The target is the Cupin 2 conserved barrel domain protein, whose family is named for its small β-barrel fold. The binder is a nanobody, a single antibody domain that reaches its target through three loops, CDR1, CDR2 and CDR3. Both chains are numbered sequentially from the first residue shown.

Target sequence: MDITRNCSQPSTEGPGEYFTGSARIDRLFDSQDEARAAAASVTFEPGARTAWHTHPLGQRLIVTCGCGLVQREGGEIEQILAGDVVWFSPGEKHWHGTTPDKAMTHIAIQEEQDGEVVTWLEHVTDEEYDPEVES

Starting binder sequence: QVQLQESGGGLVQPGGSLRLSCAASGSKYVPIEMGWYRQAPGKQREQVATISRDGRPSYADSVKGRFTISRDNAKNTVYLQMNSLKPEDTAVYYCNAEFFRSPSSFYDSWGQGTQVTVSS

The chemical problem is a mixed surface. Target residues Pro15, Tyr18, Phe19, Ile25, Val42 and Trp120 offer greasy contacts, and Ala38, Ala39 and Ala40 form a strip of small side chains. Charges sit among them: acidic Glu13, Glu17, Glu112 and Glu116, and basic Arg27. A binder has to bury hydrophobic groups here without leaving charges unpaired.

The starting binder answers mostly with CDR3. Its Phe100 sits among the greasy residues, Glu98 pairs with target Arg27, and Arg101 pairs with target Glu112. Ser102, Pro103 and Ser104 line the neighboring surface, while Phe106 lies against Arg27. From the other loops, Val30 touches Pro15, Glu17 and Tyr18, and Arg53 pairs with Glu17.

No measured affinities support what follows; structures and outcomes alike are computed predictions. Each mutant is compared with the baseline, the best design so far.

## Mutant 1: Val30Leu and Phe100Ser

The predicted effect of Val30Leu with Phe100Ser on binding is strongly unfavorable, so the baseline stays as it is. In the baseline, CDR3 residue Phe100 touches target Pro15, Tyr18, Phe19, Ile25 and Trp120, while CDR1 residue Val30 covers Pro15, Glu17 and Tyr18. The mutant has no reliable modelled placement, so its new contacts cannot be read. Serine is small and polar, probably a poor substitute for a large ring in greasy surroundings, but the pair does not show which mutation costs more.

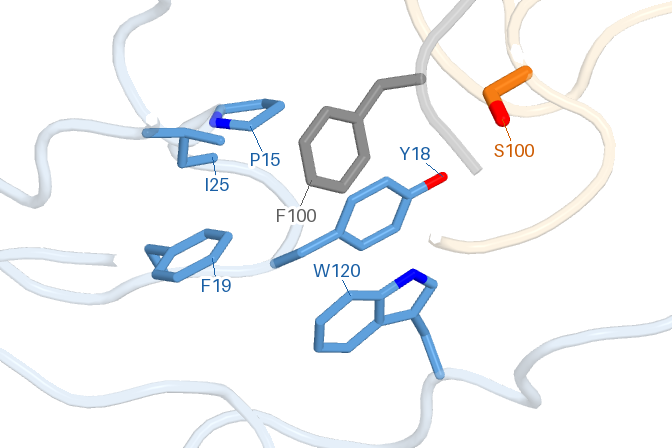
Phe100Ser laid onto the earlier pose, with the old side chain gray, the new one orange and target residues Pro15, Tyr18, Phe19, Ile25 and Trp120 blue. Only one of the repeated predictions is pictured each time, with dashes for its possible hydrogen bonds; the description keeps to bonds found in a majority of the models.

## Mutant 2: Phe100Met

Relative to the baseline, Phe100Met is predicted to favor complex formation with the target, and it becomes the new baseline. Met100 keeps contact with target Pro15, Tyr18 and Ile25 but gives up Phe19 and Trp120. Its backbone gains a hydrogen bond to Tyr18. Methionine is hydrophobic like phenylalanine but unbranched and flexible, which may let it settle into this greasy patch more easily.

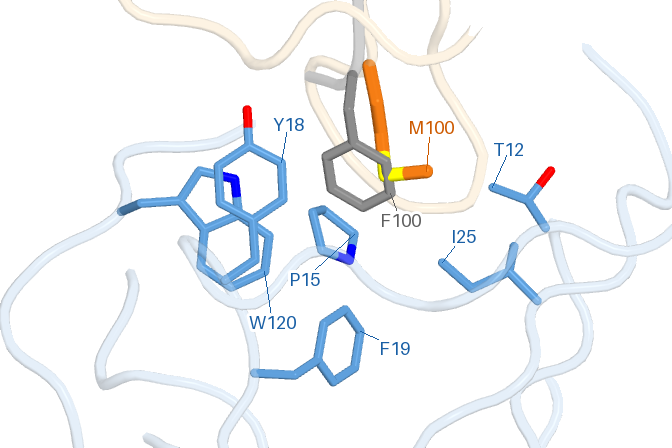
Phe100Met beside target residues Thr12, Pro15, Tyr18, Phe19, Ile25 and Trp120.

## Mutant 3: Arg53Tyr and Phe106Tyr

In comparison to the baseline, the binder carrying Arg53Tyr and Phe106Tyr shows a predicted gain in affinity for the target, and both mutations are carried forward. In CDR2, Arg53 makes a salt bridge with target Glu17. Tyr53 replaces it with contact to Pro15 and hydrogen bonds to Glu17 and the backbone of Gly16. In CDR3, residue 106 lies against target Arg27 before and after. Binder Ile32 also gains contact with Pro15. Tyrosine pairs a ring with a polar hydroxyl, which plausibly suits the mixed surface around residue 53, though the two mutations are not separated here.

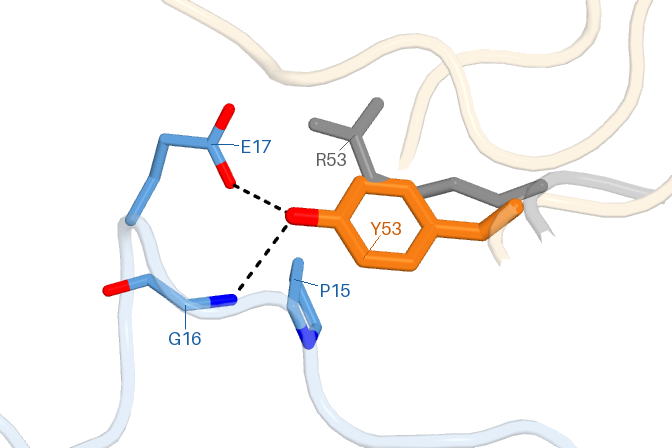
Arg53Tyr beside target residues Pro15, Gly16 and Glu17.

## Mutant 4: Ser102Asp and Tyr106Thr

Set against the baseline, Ser102Asp with Tyr106Thr is predicted to be worse, and neither mutation is kept. Ser102 touches only target Val118. Asp102 reaches Val117, Val118 and Gln110, adding a hydrogen bond to Gln110. Thr106 still touches Arg27, and Arg101 gains a hydrogen bond to the backbone of Gly115, while Ile32 loses Pro15. The contact list therefore looks richer, not poorer. One possible reason for the loss is that threonine has no aromatic ring to lay against Arg27.

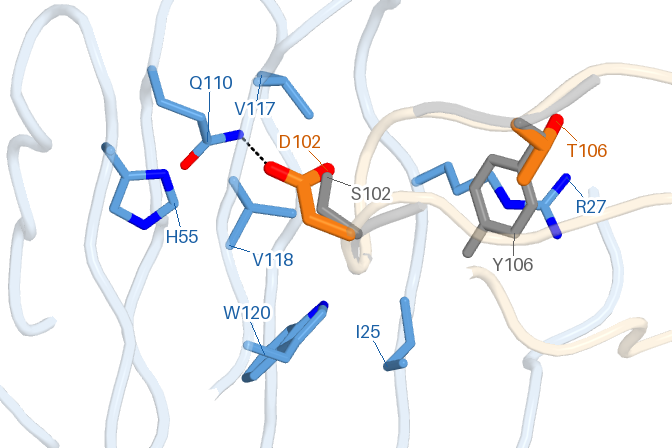
Ser102Asp and Tyr106Thr beside target residues Ile25, Arg27, His55, Gln110, Val117, Val118 and Trp120.

## Mutant 5: Ser102Asp

With Ser102Asp alone in place, the target is predicted to be engaged about as well as by the baseline, which is retained. Asp102 touches target Val117 as well as Val118, but this time shows no hydrogen bond to Gln110. The extra contact brings no visible benefit. Since aspartate alone is roughly neutral, the loss in the previous mutant more likely involves Thr106.

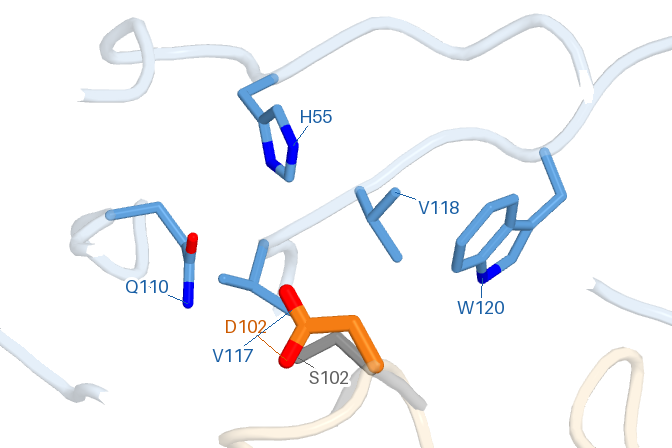
Ser102Asp beside target residues His55, Gln110, Val117, Val118 and Trp120.

## Mutant 6: Ser104Ala and Tyr106Arg

The predicted effect of Ser104Ala with Tyr106Arg is strongly unfavorable, and the baseline is unchanged. Ser104 lies along target Ala38, Ala39 and Ala40 and hydrogen-bonds to Gln110, while Tyr106 covers Arg27. Neither replacement has a dependable modelled position. Arg106 would bring a second positive charge toward Arg27, a likely source of repulsion, but the loss of the serine hydroxyl could also contribute.

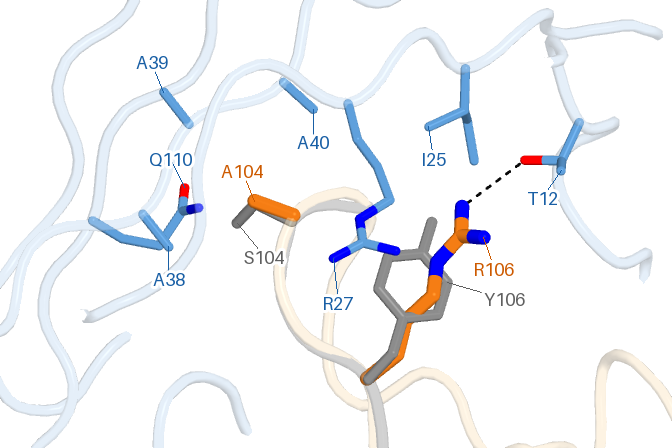
Ser104Ala and Tyr106Arg beside target residues Thr12, Ile25, Arg27, Ala38, Ala39, Ala40 and Gln110.

## Mutant 7: Ser102Thr and Ser105Asn

Relative to the baseline, Ser102Thr with Ser105Asn is predicted to disfavor complex formation strongly, so it is set aside. Yet Thr102 touches target Val117 and Val118 and hydrogen-bonds to Gln110. Asn105 keeps the Val117 contact of Ser105 and also bonds to Gln110. The one listed loss is the hydrogen bond from Tyr53 to the backbone of Gly16. These contacts do not account for so large a drop, and the two mutations remain unseparated.

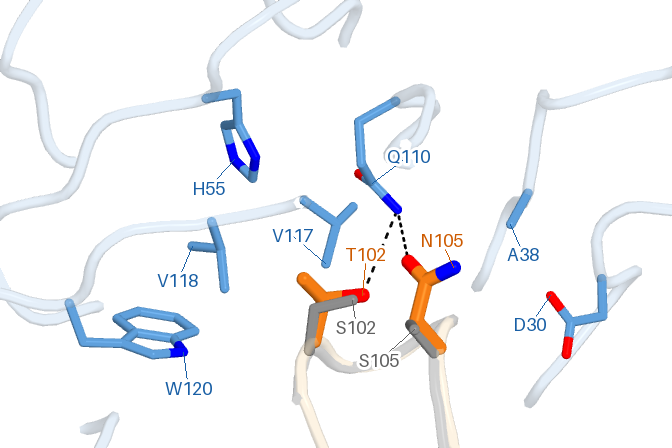
Ser102Thr and Ser105Asn beside target residues Asp30, Ala38, His55, Gln110, Val117, Val118 and Trp120.

## Mutant 8: Glu98Asp

In comparison to the baseline, the binder carrying Glu98Asp shows a large predicted loss of affinity, and glutamate stays. Glu98, in CDR3, makes a salt bridge with target Arg27. Aspartate has the same charge but a shorter side chain, and the mutant has no trustworthy modelled pose. The likely lesson is that negative charge alone is not enough here; reach matters too.

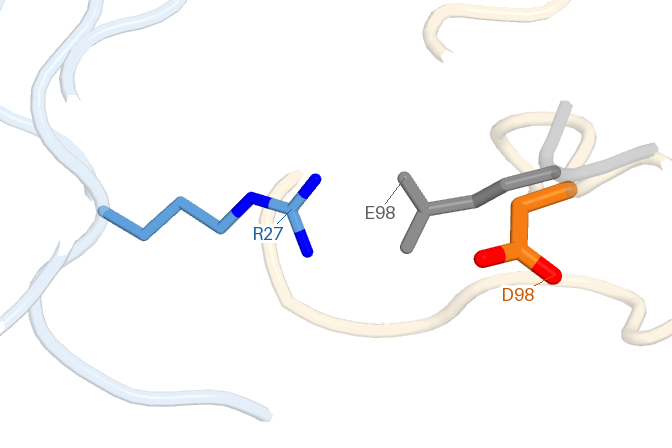
Glu98Asp laid onto the earlier pose, beside target residue Arg27.

## Mutant 9: Asp54Lys

Set against the baseline, Asp54Lys is predicted to be about equivalent, and the baseline keeps its aspartate. In CDR2, Asp54 sits near target Glu13, an unhelpful pairing of like charges. Lys54 turns this into a salt bridge and touches Glu13 directly. On paper that is an improvement, but the contacts do not explain why no gain follows.

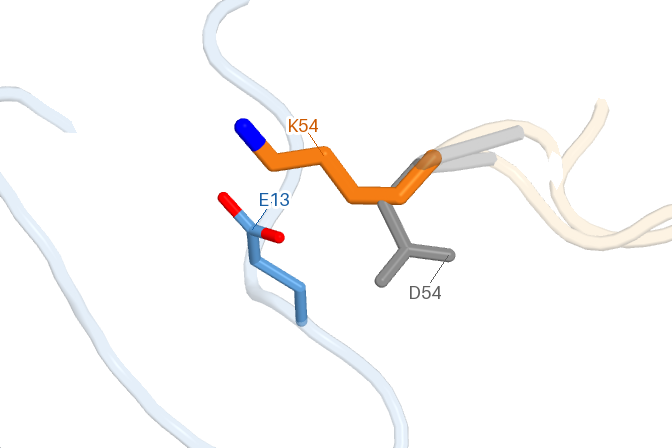
Asp54Lys beside target residue Glu13.

## Mutant 10: Tyr106Glu

With Tyr106Glu in place, the target is predicted to be engaged far worse than by the baseline, so Tyr106 remains. A negative side chain might be expected to attract target Arg27, yet no confident placement emerges. Arginine, tried here with Ala104, also did badly. A ring lying against Arg27 may therefore matter more than a charge of either sign.

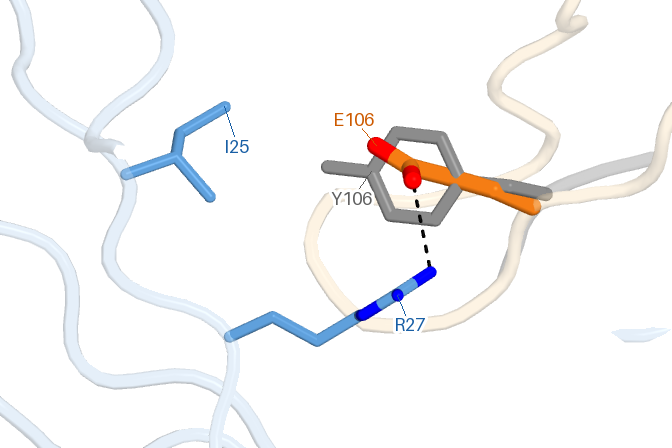
Tyr106Glu beside target residues Ile25 and Arg27.

## Mutant 11: Val30Leu and Tyr53Phe

The predicted effect of Val30Leu with Tyr53Phe is strongly unfavorable, and neither mutation is adopted. Leu30 keeps every listed contact of Val30: target Pro15, Glu17 and Tyr18, plus a backbone hydrogen bond to Tyr18. Phe53 still touches Pro15 but loses the hydrogen bonds to Glu17 and the Gly16 backbone. Ile32 also leaves Pro15, while Tyr29 gains a hydrogen bond to the backbone of Val118. Losing the tyrosine hydroxyl is a plausible cost, though leucine's share is unknown.

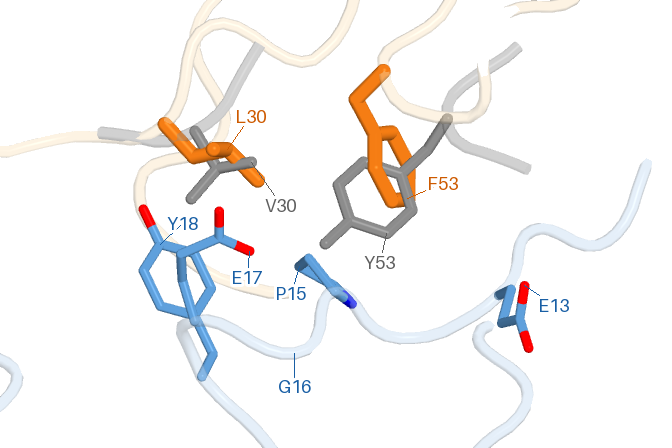
Val30Leu and Tyr53Phe beside target residues Glu13, Pro15, Gly16, Glu17 and Tyr18.

## Mutant 12: Ser102Asp and Tyr106Phe

Relative to the baseline, Ser102Asp with Tyr106Phe is predicted to leave complex formation about unaffected, and the baseline stands. Asp102 touches target Gln110, Val117 and Val118 and hydrogen-bonds to Gln110. Phe106 keeps the contact with Arg27. Both residues 106 are aromatic, which fits the idea that the ring matters more there than the hydroxyl.

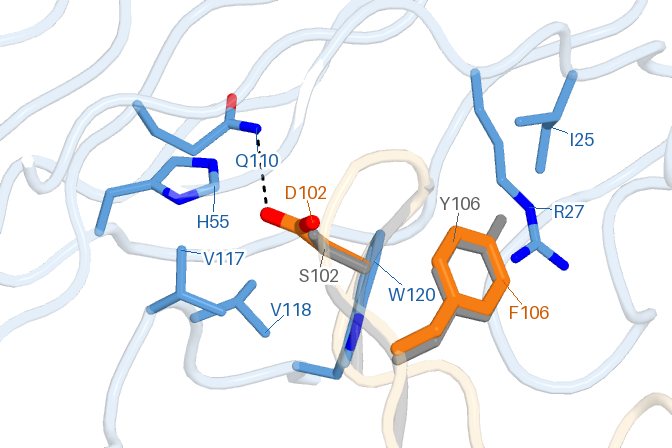
Ser102Asp and Tyr106Phe beside target residues Ile25, Arg27, His55, Gln110, Val117, Val118 and Trp120.

## Mutant 13: Arg101Lys, Ser102Asp, Ser104Ala and Ser105His

In comparison to the baseline, the binder carrying Arg101Lys, Ser102Asp, Ser104Ala and Ser105His shows a predicted gain in affinity, and all four mutations enter the new baseline. Arg101 touches target Val117 and makes a backbone hydrogen bond to Trp120. Lys101 keeps both and adds a salt bridge with Glu112 and a hydrogen bond to the Gly115 backbone. Asp102 again reaches Gln110, Val117 and Val118, with a hydrogen bond to Gln110. Ala104 gives up Ala40 and the Gln110 bond but keeps Ala38 and Ala39. His105 widens contact from Val117 alone to Ala38, Gln110, Glu112 and Val117. Asp102 alone was neutral, so the gain probably needs the other changes, but which ones is unresolved.

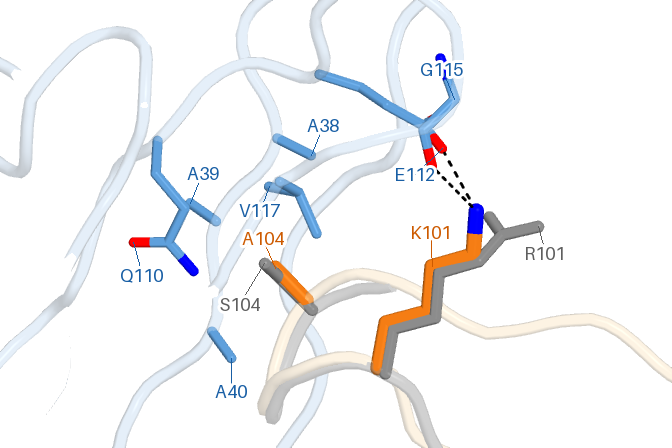
Arg101Lys and Ser104Ala beside target residues Ala38, Ala39, Ala40, Gln110, Glu112, Gly115 and Val117.

## Mutant 14: Val30Leu

Set against the baseline, Val30Leu alone is predicted to be worse, and valine is kept. Leu30 repeats all of Val30's listed contacts with target Pro15, Glu17 and Tyr18. The differences lie nearby: Ile32 loses Thr12, Tyr53 loses its hydrogen bond to the Gly16 backbone, and Tyr29 gains one to Glu116. Leucine's extra bulk may disturb these neighbors.

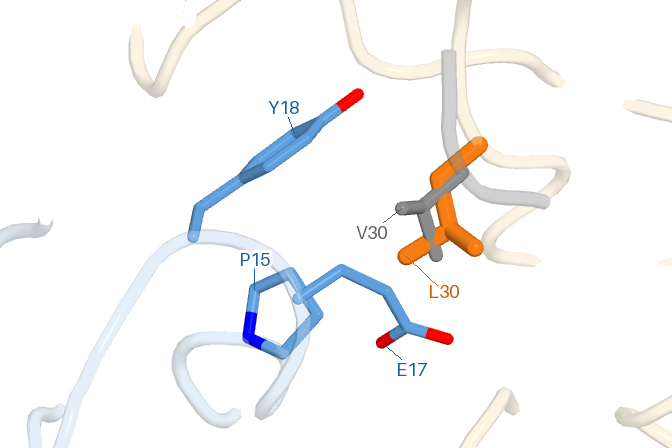
Val30Leu beside target residues Pro15, Glu17 and Tyr18.

## Mutant 15: Asp54Asn, Lys101Met, His105Leu and Tyr106Glu

With Asp54Asn, Lys101Met, His105Leu and Tyr106Glu in place, the target is predicted to be engaged far worse than by the baseline, which is kept. Asn54 has little contact with target Glu13. Met101 holds Val117 and the backbone bond to Trp120 but loses Glu112 and the Gly115 backbone. Leu105 trades Ala38 and Gln110 for Asp30, and Ala104 gains Ala40. Glu106 does form a salt bridge with Arg27, without rescuing the design. Tyr106Glu was already harmful alone on an earlier baseline; the other shares cannot be assigned.

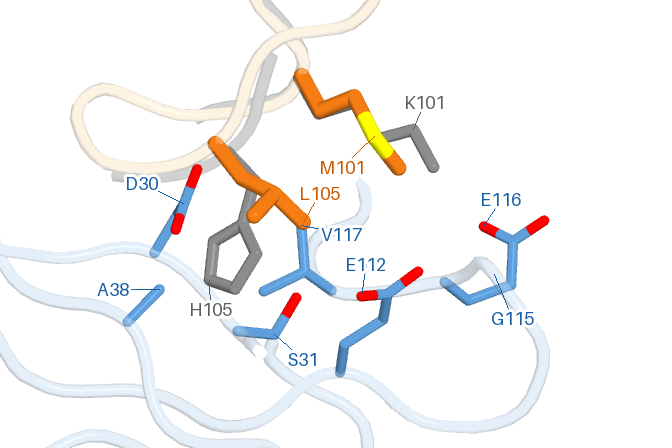
Lys101Met and His105Leu beside target residues Asp30, Ser31, Ala38, Glu112, Gly115, Glu116 and Val117.

## Mutant 16: Arg56Met

The predicted effect of Arg56Met on binding is essentially null, and the baseline keeps arginine. This CDR2 residue has no lasting contact with the target, either before or after. Exchanging a charged side chain for a hydrophobic one therefore changes little at the modelled interface.

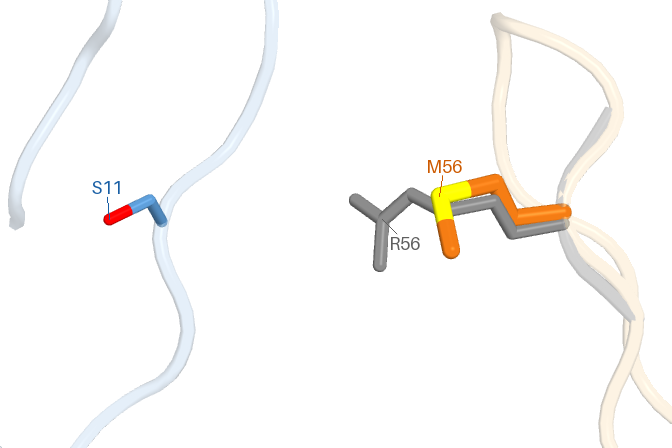
Arg56Met beside target residue Ser11.

## Mutant 17: Tyr53Gly and Glu98Arg

Relative to the baseline, Tyr53Gly with Glu98Arg is predicted to disfavor complex formation, so both are dropped. Gly53 has no side chain to replace tyrosine's contacts with target Pro15, Gly16 and Glu17. Arg98 replaces a salt bridge with a like charge close to Arg27, and Ile32 loses Thr12. Either change could plausibly hurt; the pair does not apportion the loss.

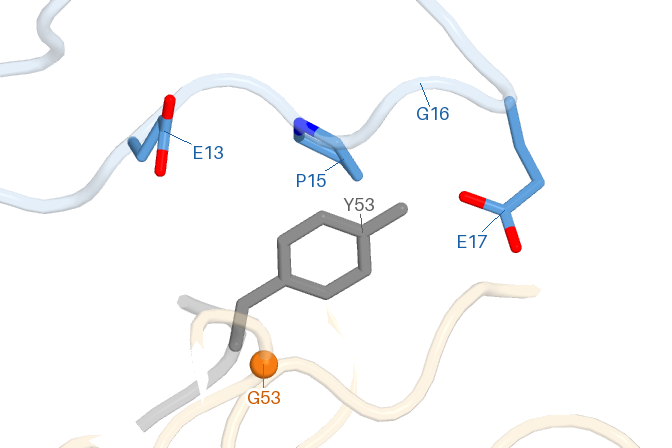
Tyr53Gly beside target residues Glu13, Pro15, Gly16 and Glu17.

## Mutant 18: Tyr53Ile and Ala104Leu

In comparison to the baseline, the binder carrying Tyr53Ile and Ala104Leu shows a large predicted loss of affinity, and neither is accepted. Ile53 retains only a marginal contact with target Pro15 and loses both hydrogen bonds. Leu104 spreads across Ala38, Ala39, Ala40, Ala108, Ile109 and Gln110, so contact there actually grows. Pro103 swaps Val42 for Phe19, and Asp102 no longer lies against Gln110. Isoleucine cannot replace tyrosine's polar group, a likely part of the cost, but leucine's effect is not isolated.

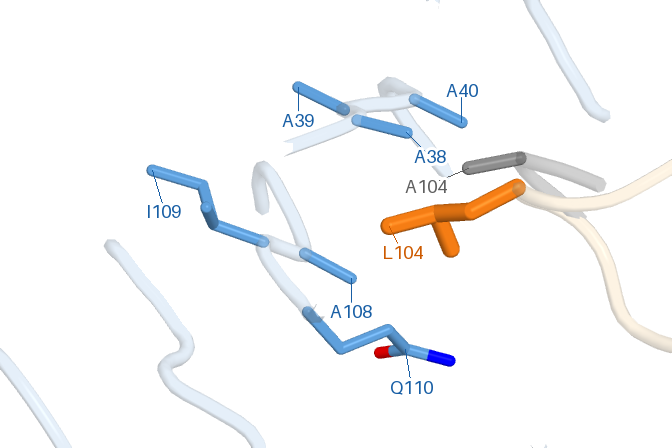
Ala104Leu beside target residues Ala38, Ala39, Ala40, Ala108, Ile109 and Gln110.

The best design overall is Mutant 13, predicted to bind far better than the starting binder. It carries Arg53Tyr, Phe100Met, Arg101Lys, Ser102Asp, Ser104Ala, Ser105His and Phe106Tyr.

Best binder sequence: QVQLQESGGGLVQPGGSLRLSCAASGSKYVPIEMGWYRQAPGKQREQVATISYDGRPSYADSVKGRFTISRDNAKNTVYLQMNSLKPEDTAVYYCNAEFMKDPAHYYDSWGQGTQVTVSS

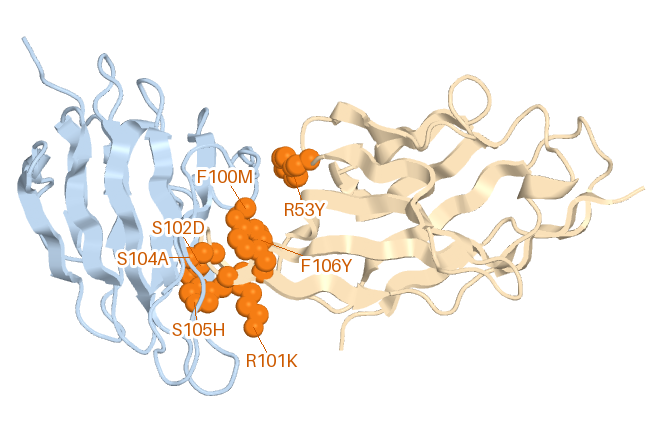
The whole complex, with the target pale blue, the binder pale orange and the side chains that differ from the start shown as orange spheres.

## What this target wants from a binder

The predictions favor a CDR3-centered interface supported by CDR1 and CDR2. Position 100 wants a hydrophobic side chain, with methionine preferred to phenylalanine; serine failed, though alongside Val30Leu. Position 98 favors glutamate facing target Arg27: shortening it was harmful alone, and reversing its charge was unfavorable in a pair. Position 106 favors an aromatic ring over threonine, arginine or glutamate, with tyrosine and phenylalanine looking similar.

Position 53 favors tyrosine, which combines greasy contact with Pro15 and hydrogen bonds to Glu17 and Gly16. Phenylalanine, glycine and isoleucine all did worse, but always with a partner mutation. Position 30 favors valine over the bulkier leucine.

Lysine at 101, aspartate at 102, alanine at 104 and histidine at 105 succeed as a group, so their separate merits remain uncertain, apart from aspartate's near-neutral result alone. Lysine suits acidic Glu112, and a small residue fits the alanine strip. Positions 54 and 56 look tolerant of the single changes tried.

The main things to avoid are unpaired or like charges near Arg27, lost polar contacts at position 53, and the assumption that more contacts mean better binding. Several mutants gained contacts and were still predicted to be worse.